Mutating a minibinder against 5-hydroxyisourate hydrolase

Target, 5-hydroxyisourate hydrolase from the Terrabacteria group: MSISTHVLDTTRGQPAPGLEVKLYRREPDGDWKDAGEGVTDADGRLPQLTDDELEAGEYRLEFATRPYFERSGLEVFYPDVSVVFNFDGGHLHVPLLLSAFGYTTYKGK

Starting binder: SNSAVPAITIPFPKKYGVTAEQAIKLGRIVLEDIAEFEGIERSRLRVRLRQDEEGHAVTVRVEVIQ

Folding the sequences together gives this model.
């Protein structure tokens, strides 16, 4: 039905609330088109980026990490984090384990 | 034929002050996400804590029990 994420702050050992996330879909001409957005909740979850049913295709999640790091009192090495992936329909979970010095993302179902 | 074993490694350098307890708690959140979204029973997953020999970092690994 849609795409979800969960952001955990591994520098501070806690969820990452209040983090803005944007979703884009790649168009046939190669440009990115807006496909959704949201802000992580108190548990760092964003259960869906849009109310619309998403088509299969190439997508990009963009995490606005600079404002998050700034208000957390952390150094901003990553002003943003973008993850590009293929979506084949149904439900897809794409979490971000975010720190001031690195990050990990992985495919959920 | 090999399939990737789901394993998530989370480093916690000591300079950021995350305790072993906080690191394990975060690892369990990751474990619960994997169980929910990968459809893997919790009993097949574990959280392991490792400390480097010099004590500079703690690493948590969430993995499938072999």
């Amino acid at each position: 039905m849609s795409i979800s994420t969960h952001v955990l702050d591994t520098t501070r050992g806690q969820p990452a609330p209040g983090l803005e996330v944007k979703l884009y879909r790649r168009e046939p001409d190669g440009d990115w088109k807006d496909a959704g957005e949201g802000v992580t909740d108190a548990d760092g979850r964003l259960p869906q980026l849009t109310d619309d049913e998403l088509e299969a295709g190439e997508y990009r999640l963009e995490f606005a990490t600079r404002p998050y790091f700034e208000r957390s009192g952390l150094e901003v090495f990553y002003p943003d984090v973008s993850v590009v992936f293929n979506f084949d329909g149904g439900h897809l979970h794409v979490p971000l384990l975010l720190s001031a010095f690195g990050y990990t993302t992985y495919k959920g179902k | 034929s090999n399939s990737a074993v789901p394993a998530i490694t989370i480093p916690f350098p000591k300079k950021y002050g995350v305790t072993a307890e906080q690191a394990i708690k975060l690892g369990r959140i990751v474990l619960e996400d994997i169980a929910e979204f990968e459809g893997i029973e919790r009993s097949r997953l574990r959280v392991r804590l490792r400390q480097d020999e010099e004590g500079h970092a703690v690493t948590v690994r969430v993995e499938v029990i072999q």

Nothing was measured in a lab: every structure and every effect on binding described here came from computer prediction.

Variant 1. The mutation was L to Q at position 26, in the binder's helix, where leucine nestled against the target's L8, T10, G13 and Q14. The predicted outcome was a loss of binding, and the starting design stayed the running best. The variant could not be placed on the target with confidence. A polar amide was probably a poor substitute for a hydrocarbon side chain covering this patch.

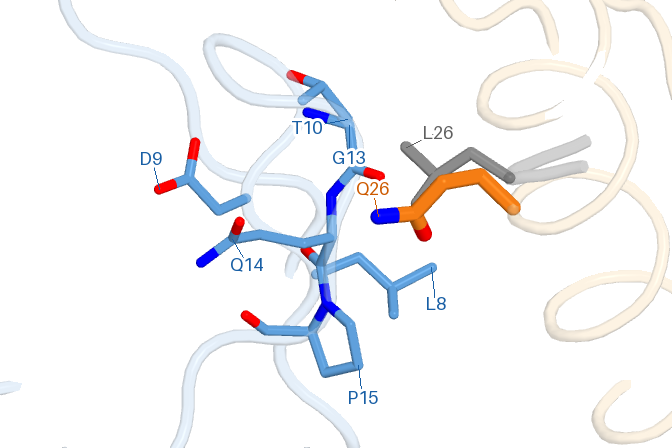
L to Q at position 26 beside target L8, T10, G13 and Q14, with the old side chain gray, the new one orange and target residues blue. Throughout, dashed lines are the polar contacts of just the one model drawn; the description keeps to bonds found in a majority of the models.

Variant 2. I to T at position 10 changed a first-strand residue that rested on the target's T10 and L97. In the model, this variant looked like neither a better nor a worse binder than the running best, and it was not kept. Threonine still reached target L97 but no longer target T10. Its branched shape and methyl group may have preserved enough of the packing.

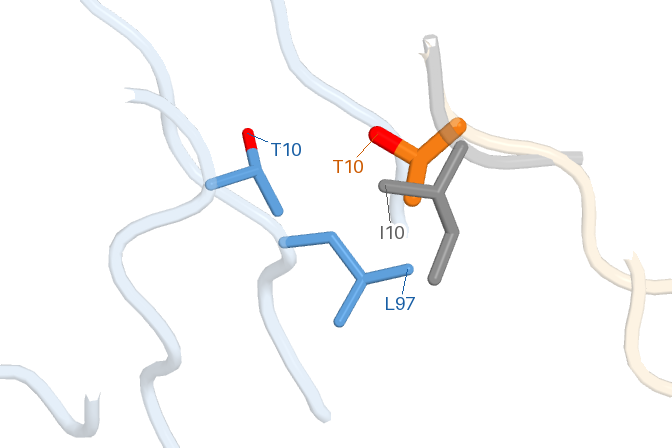
I to T at position 10, with target T10 and L97.

Variant 3. E to Q at position 38 altered a helix residue that only grazed the target's K107, G108 and K109. Carrying it, the binder was predicted to bind better, and this became the running best. Glutamine formed a hydrogen bond to the backbone of target K107. The likely advantage was that an amide can donate a hydrogen bond to a backbone carbonyl, which a charged glutamate cannot.

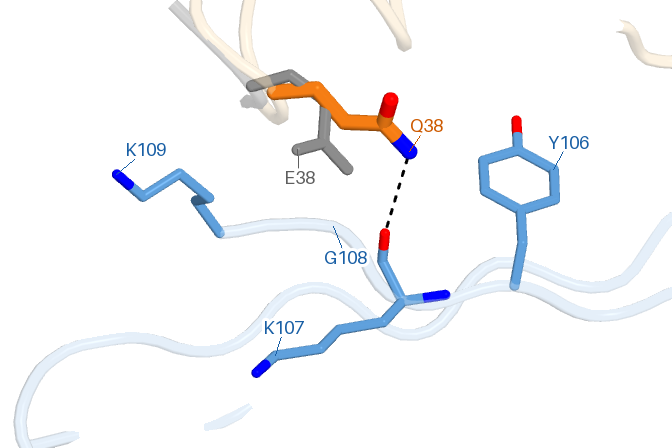
E to Q at position 38, with target Y106 through K109.

Variant 4. S to Y at position 3 fell in the binder's N-terminal loop, where serine had no consistent contact with the target. Against the target, the variant performed better in the prediction than the running best, and it was carried forward. Tyrosine made no consistent contact either, so the contacts did not explain the gain.

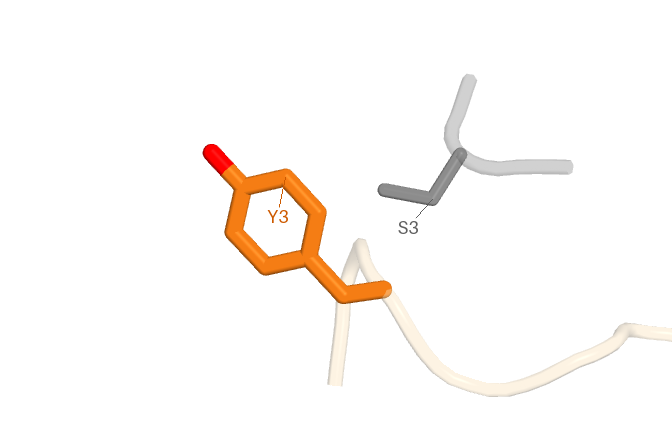
S to Y at position 3, with the old binder superimposed on the new pose and no target residue near enough to show.

Variant 5. F to W at position 37 enlarged a helix side chain that lay against the target's H91 and H93. With this mutation, the target was expected to find the binder a looser partner, so phenylalanine stayed. Tryptophan kept H93 but traded H91 for the target's G108. The larger ring system may have been unable to sit as phenylalanine did against both histidines.

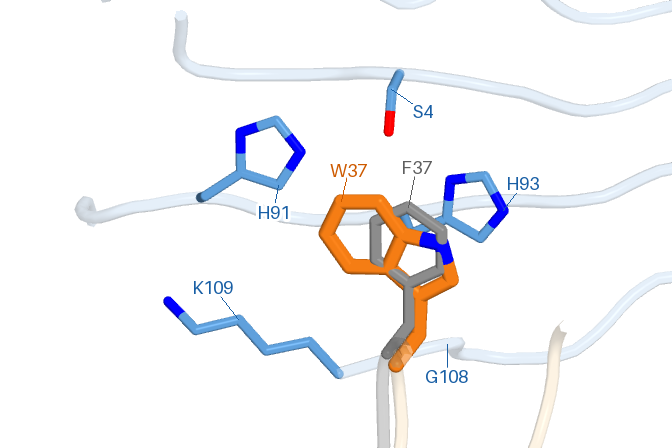
F to W at position 37, with target S4, H91, H93, G108 and K109.

Variant 6. Three changes were made to the binder: I to K at position 8, V to H at position 18 and E to D at position 36. The first-strand isoleucine had touched the target's Y106, the loop valine had touched its R12 and G13, and the helix glutamate had only brushed its R45. The computed outcome for binding was a steep decline, and all three were discarded. No reliable bound arrangement emerged. Replacing two nonpolar contact residues with charged or polar ones was a plausible cause, but no single mutation could be blamed.

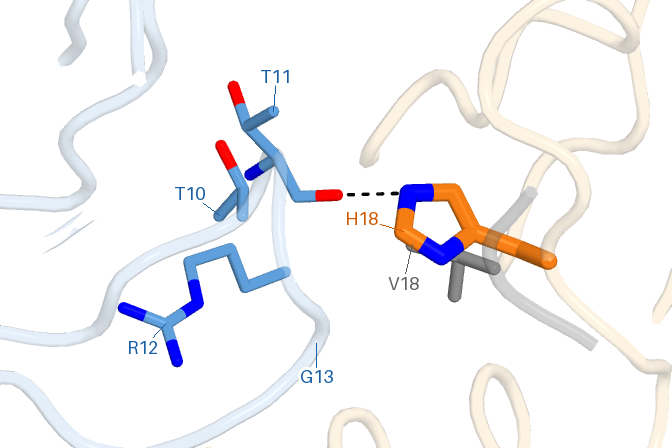
V to H at position 18, with target T10 through G13.

Variant 7. This variant combined P to E at position 13, Q to E at position 51 and V to L at position 58, one in each binder strand. Proline had leaned on the target's F101, while the other two had no regular target contact. The outcome was a predicted gain in binding, and all three entered the running best. None of the new side chains engaged the target consistently. Binder V18 also lost its packing on target R12 and G13, and binder Q38 its hydrogen bond to target K107. The contacts therefore offered no explanation, and the credit belonged only to the set.

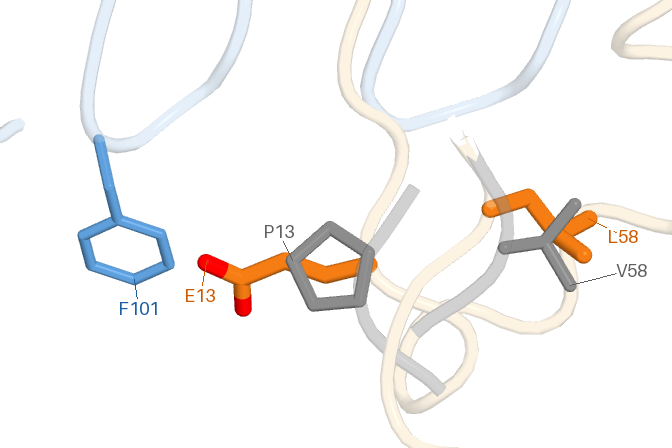
P to E at position 13 and V to L at position 58, with target F101.

Variant 8. P to K at position 11 replaced a first-strand residue that scarcely met the target's T10. The variant looked no stronger or weaker in the model than the running best, and it was set aside. Lysine was just as marginal a contact, although binder V18 settled back onto target R12 and G13. Position 11 probably lay too far toward the rim for this swap to matter.

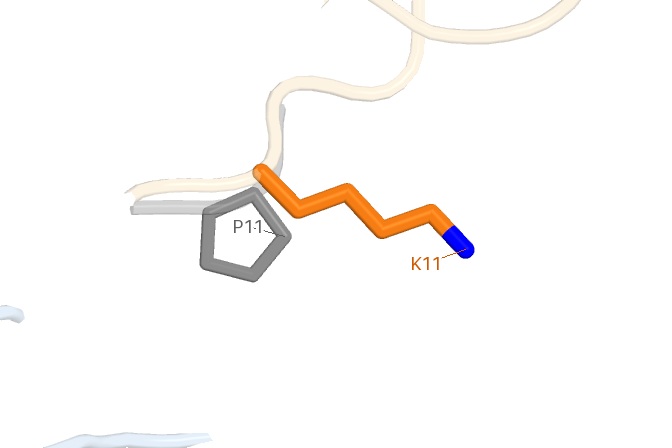
P to K at position 11, with no target residue within drawing range.

Variant 9. E to N at position 13 removed the charge from a first-strand residue that had no lasting hold on the target. Carrying asparagine, the binder was expected to bind like the running best, and glutamate was retained. Asparagine found no steady partner either, suggesting that the negative charge here had not been essential to the gain in variant 7.

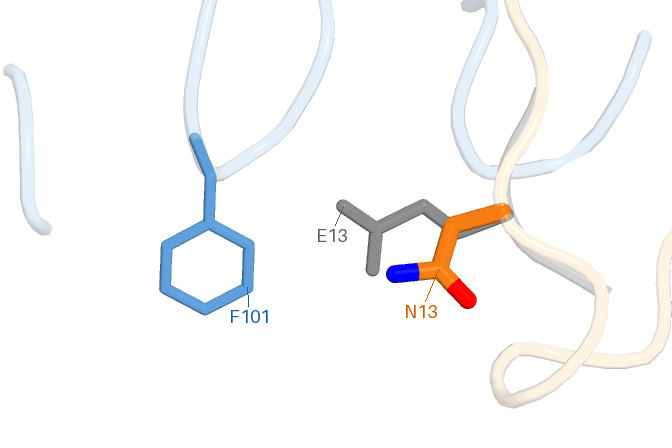
E to N at position 13, with target F101.

Variant 10. Q to E at position 38 restored the original helix residue. In the running best, the glutamine now lay against the target's G108 and hydrogen-bonded to its backbone. The variant's predicted performance against the target was worse, so glutamine remained. Glutamate again only skimmed target K107, G108 and K109, and new contacts from binder E13 to target F101 and from binder F37 to target K109 did not compensate. Together with variant 3, this suggested that a neutral hydrogen-bond donor suited this stretch better than an acid, despite the nearby lysines.

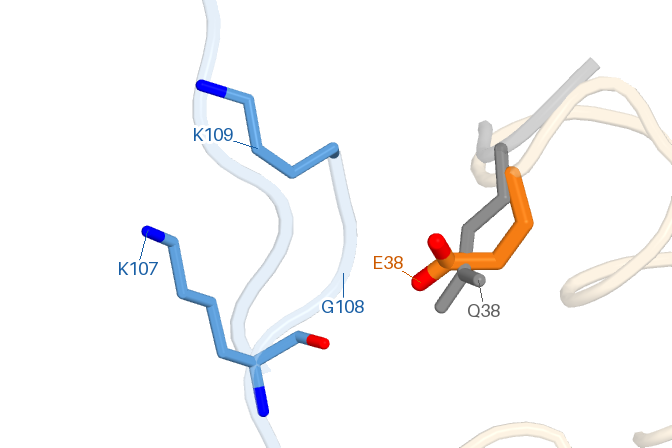
Q to E at position 38, with target K107, G108 and K109.

Variant 11. D to K at position 33 reversed the charge of a helix residue that sat against the target's H6 and hydrogen-bonded to it. In the starting design it had also formed a salt bridge with target R45. With lysine engineered in, the binder was predicted to be a much looser partner, and the mutation was dropped. The model found no convincing way to dock it. Losing the bond to H6 probably hurt, and a long, positive side chain near R45 may have added to the cost.

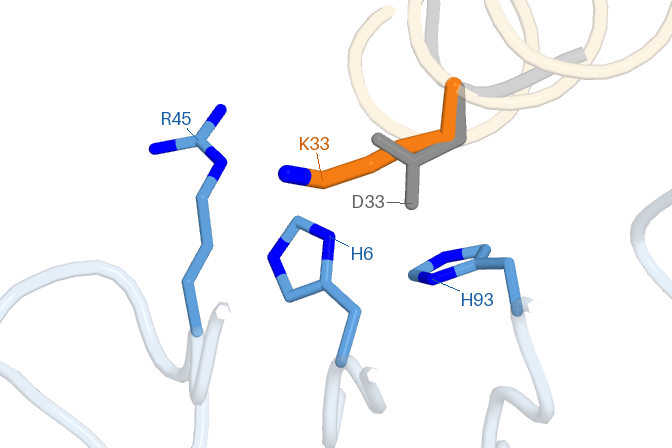
D to K at position 33, with the variant overlaid on the earlier design's pose beside target H6, R45 and H93.

Variant 12. The next change was Y to W at position 16, a loop residue in contact with the target's T11 and F101. The computed outcome for binding was essentially no change, and tyrosine stayed. Tryptophan held both contacts and also reached target L74. This site seemed to have room for either aromatic ring, though the added contact brought no evident benefit.

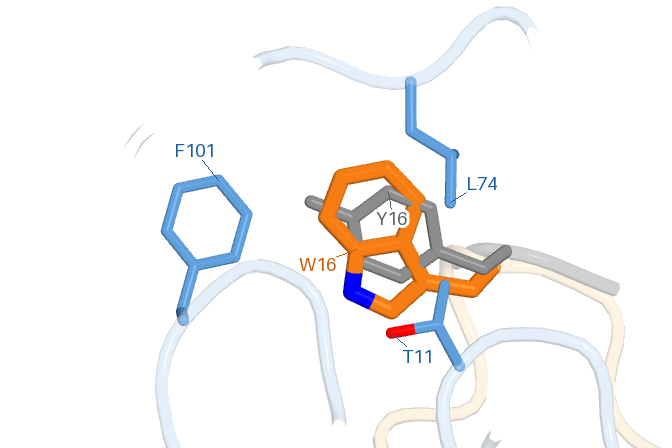
Y to W at position 16, with target T11, L74 and F101.

Variant 13. N to S at position 2 shortened an N-terminal loop residue with no regular target contact. The predicted outcome was no real change in binding, and the running best stood. Serine likewise stayed unengaged, while binder E13 picked up a contact with target F101. Exchanging two small polar residues away from the interface presumably altered little.

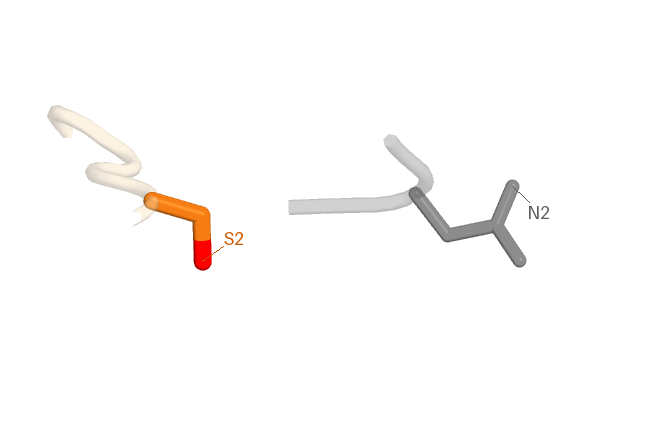
N to S at position 2, with the old binder superimposed on the new pose and no target residue close enough to appear.

Variant 14. This variant joined E to M at position 13, V to L at position 18 and F to M at position 37. The strand glutamate had no steady contact, the loop valine just grazed the target's T11 and G13, and the helix phenylalanine lay on its H91 and H93. In the model it looked like a far worse binder than the running best, and it was not kept. Binder M13 reached target F101 and binder L18 met target R12, but binder M37 held only H93. Losing H91 echoed variant 5, which made position 37 a suspect, although the three effects could not be separated.

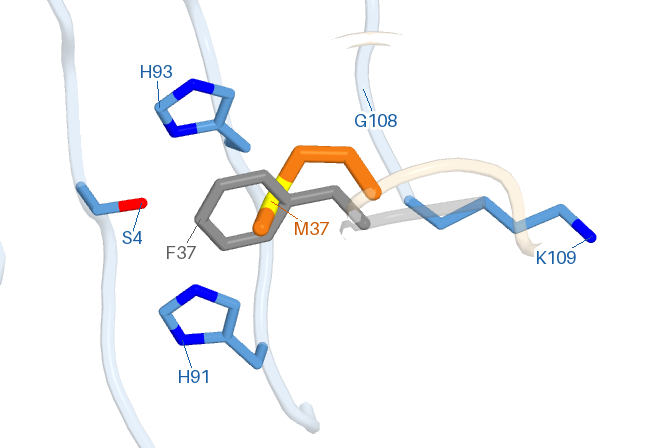
F to M at position 37, with target S4, H91, H93, G108 and K109.

Variant 15. F to T at position 12 shrank a first-strand residue that pressed on the target's T10. Carrying threonine, the binder was predicted to bind worse, so phenylalanine was retained. The new side chain hardly reached target T10, and binder I10 lost its contact with target L97. Binder Y16 gained target L74 and binder V18 regained target R12 and G13, without making up the difference. The large ring probably both covered target T10 and helped seat the strand.

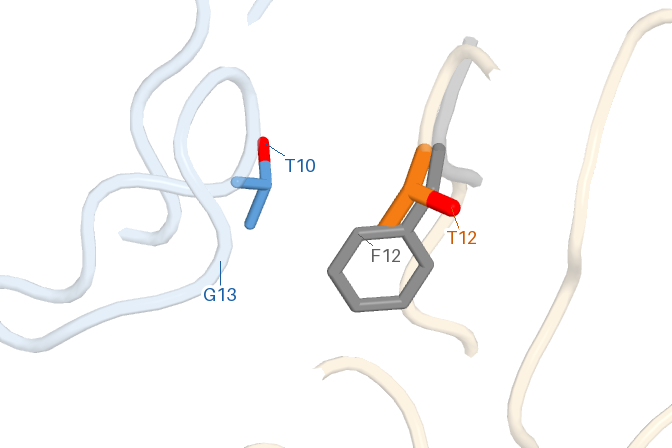
F to T at position 12, with target T10 and G13.

Variant 16. D to S at position 33 put a small, neutral residue in place of the helix aspartate that touched and hydrogen-bonded to the target's H6. Against the target, the variant performed far worse in the prediction, and aspartate stayed. No trustworthy complex was obtained. Since serine added neither bulk nor positive charge, this result and variant 11 together pointed to the loss of the carboxylate itself as the main problem.

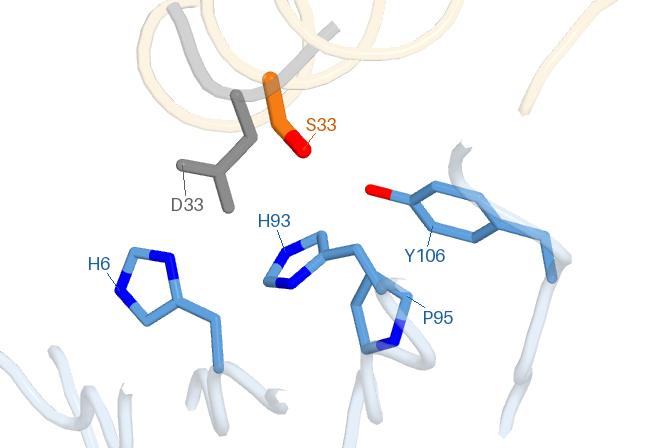
D to S at position 33, with target H6, H93, P95 and Y106.

Variant 17. P to R at position 6 changed an N-terminal loop residue that had no consistent contact with the target. With arginine engineered in, the target was expected to find the binder a much tighter partner, and this became the running best. Arginine itself made no steady contact, but its neighbors did. Binder A4 settled on target K109, while binder V5 lay against target Y106 and formed a backbone-to-backbone hydrogen bond with target K107. Removing proline's rigid ring may have freed the loop to align with the end of the target chain.

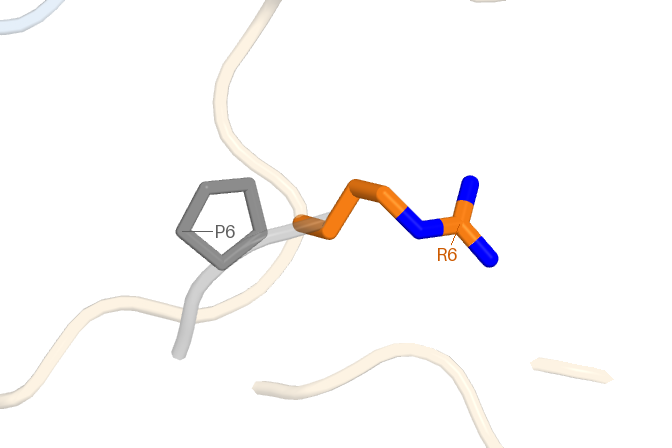
P to R at position 6, with no target residue near enough to draw.

Variant 17 was the best design overall, with a confidently modelled interface and far better predicted binding than the start. It carried S to Y at position 3, P to R at 6, P to E at 13, E to Q at 38, Q to E at 51 and V to L at 58.

Final binder: SNYAVRAITIPFEKKYGVTAEQAIKLGRIVLEDIAEFQGIERSRLRVRLREDEEGHALTVRVEVIQ

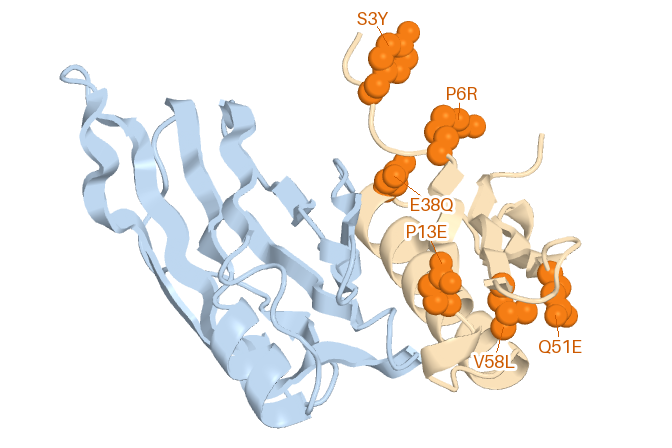
The final complex, with the target pale blue, the binder pale orange and side chains that differ from the start as orange spheres.

Along the binder's helix, the predictions favored aspartate at 33 against target H6, nonpolar leucine at 26 over target L8, T10, G13 and Q14, and phenylalanine at 37 against target H91 and H93. At 38 they preferred neutral glutamine near target K107 to K109, although in the final model it packed on K109 without its earlier hydrogen bond. Outside the helix, they favored a large ring at 12 on target T10, and accepted isoleucine or threonine at 10 on target L97 and tyrosine or tryptophan at 16 on target T11 and F101. They also favored an N-terminal loop lying along target Y106 to K109, which appeared once arginine replaced proline at 6. Binder I8 on target Y106 and binder I29 on target L8 persisted from start to finish, though neither was tested alone.

The changes to avoid, by these predictions, were above all lysine or serine at 33, followed by glutamine at 26, threonine at 12, tryptophan at 37 and glutamate at 38. The combinations in variants 6 and 14 were also strongly disfavored, while the single swaps at positions 2, 11 and 13 made little difference.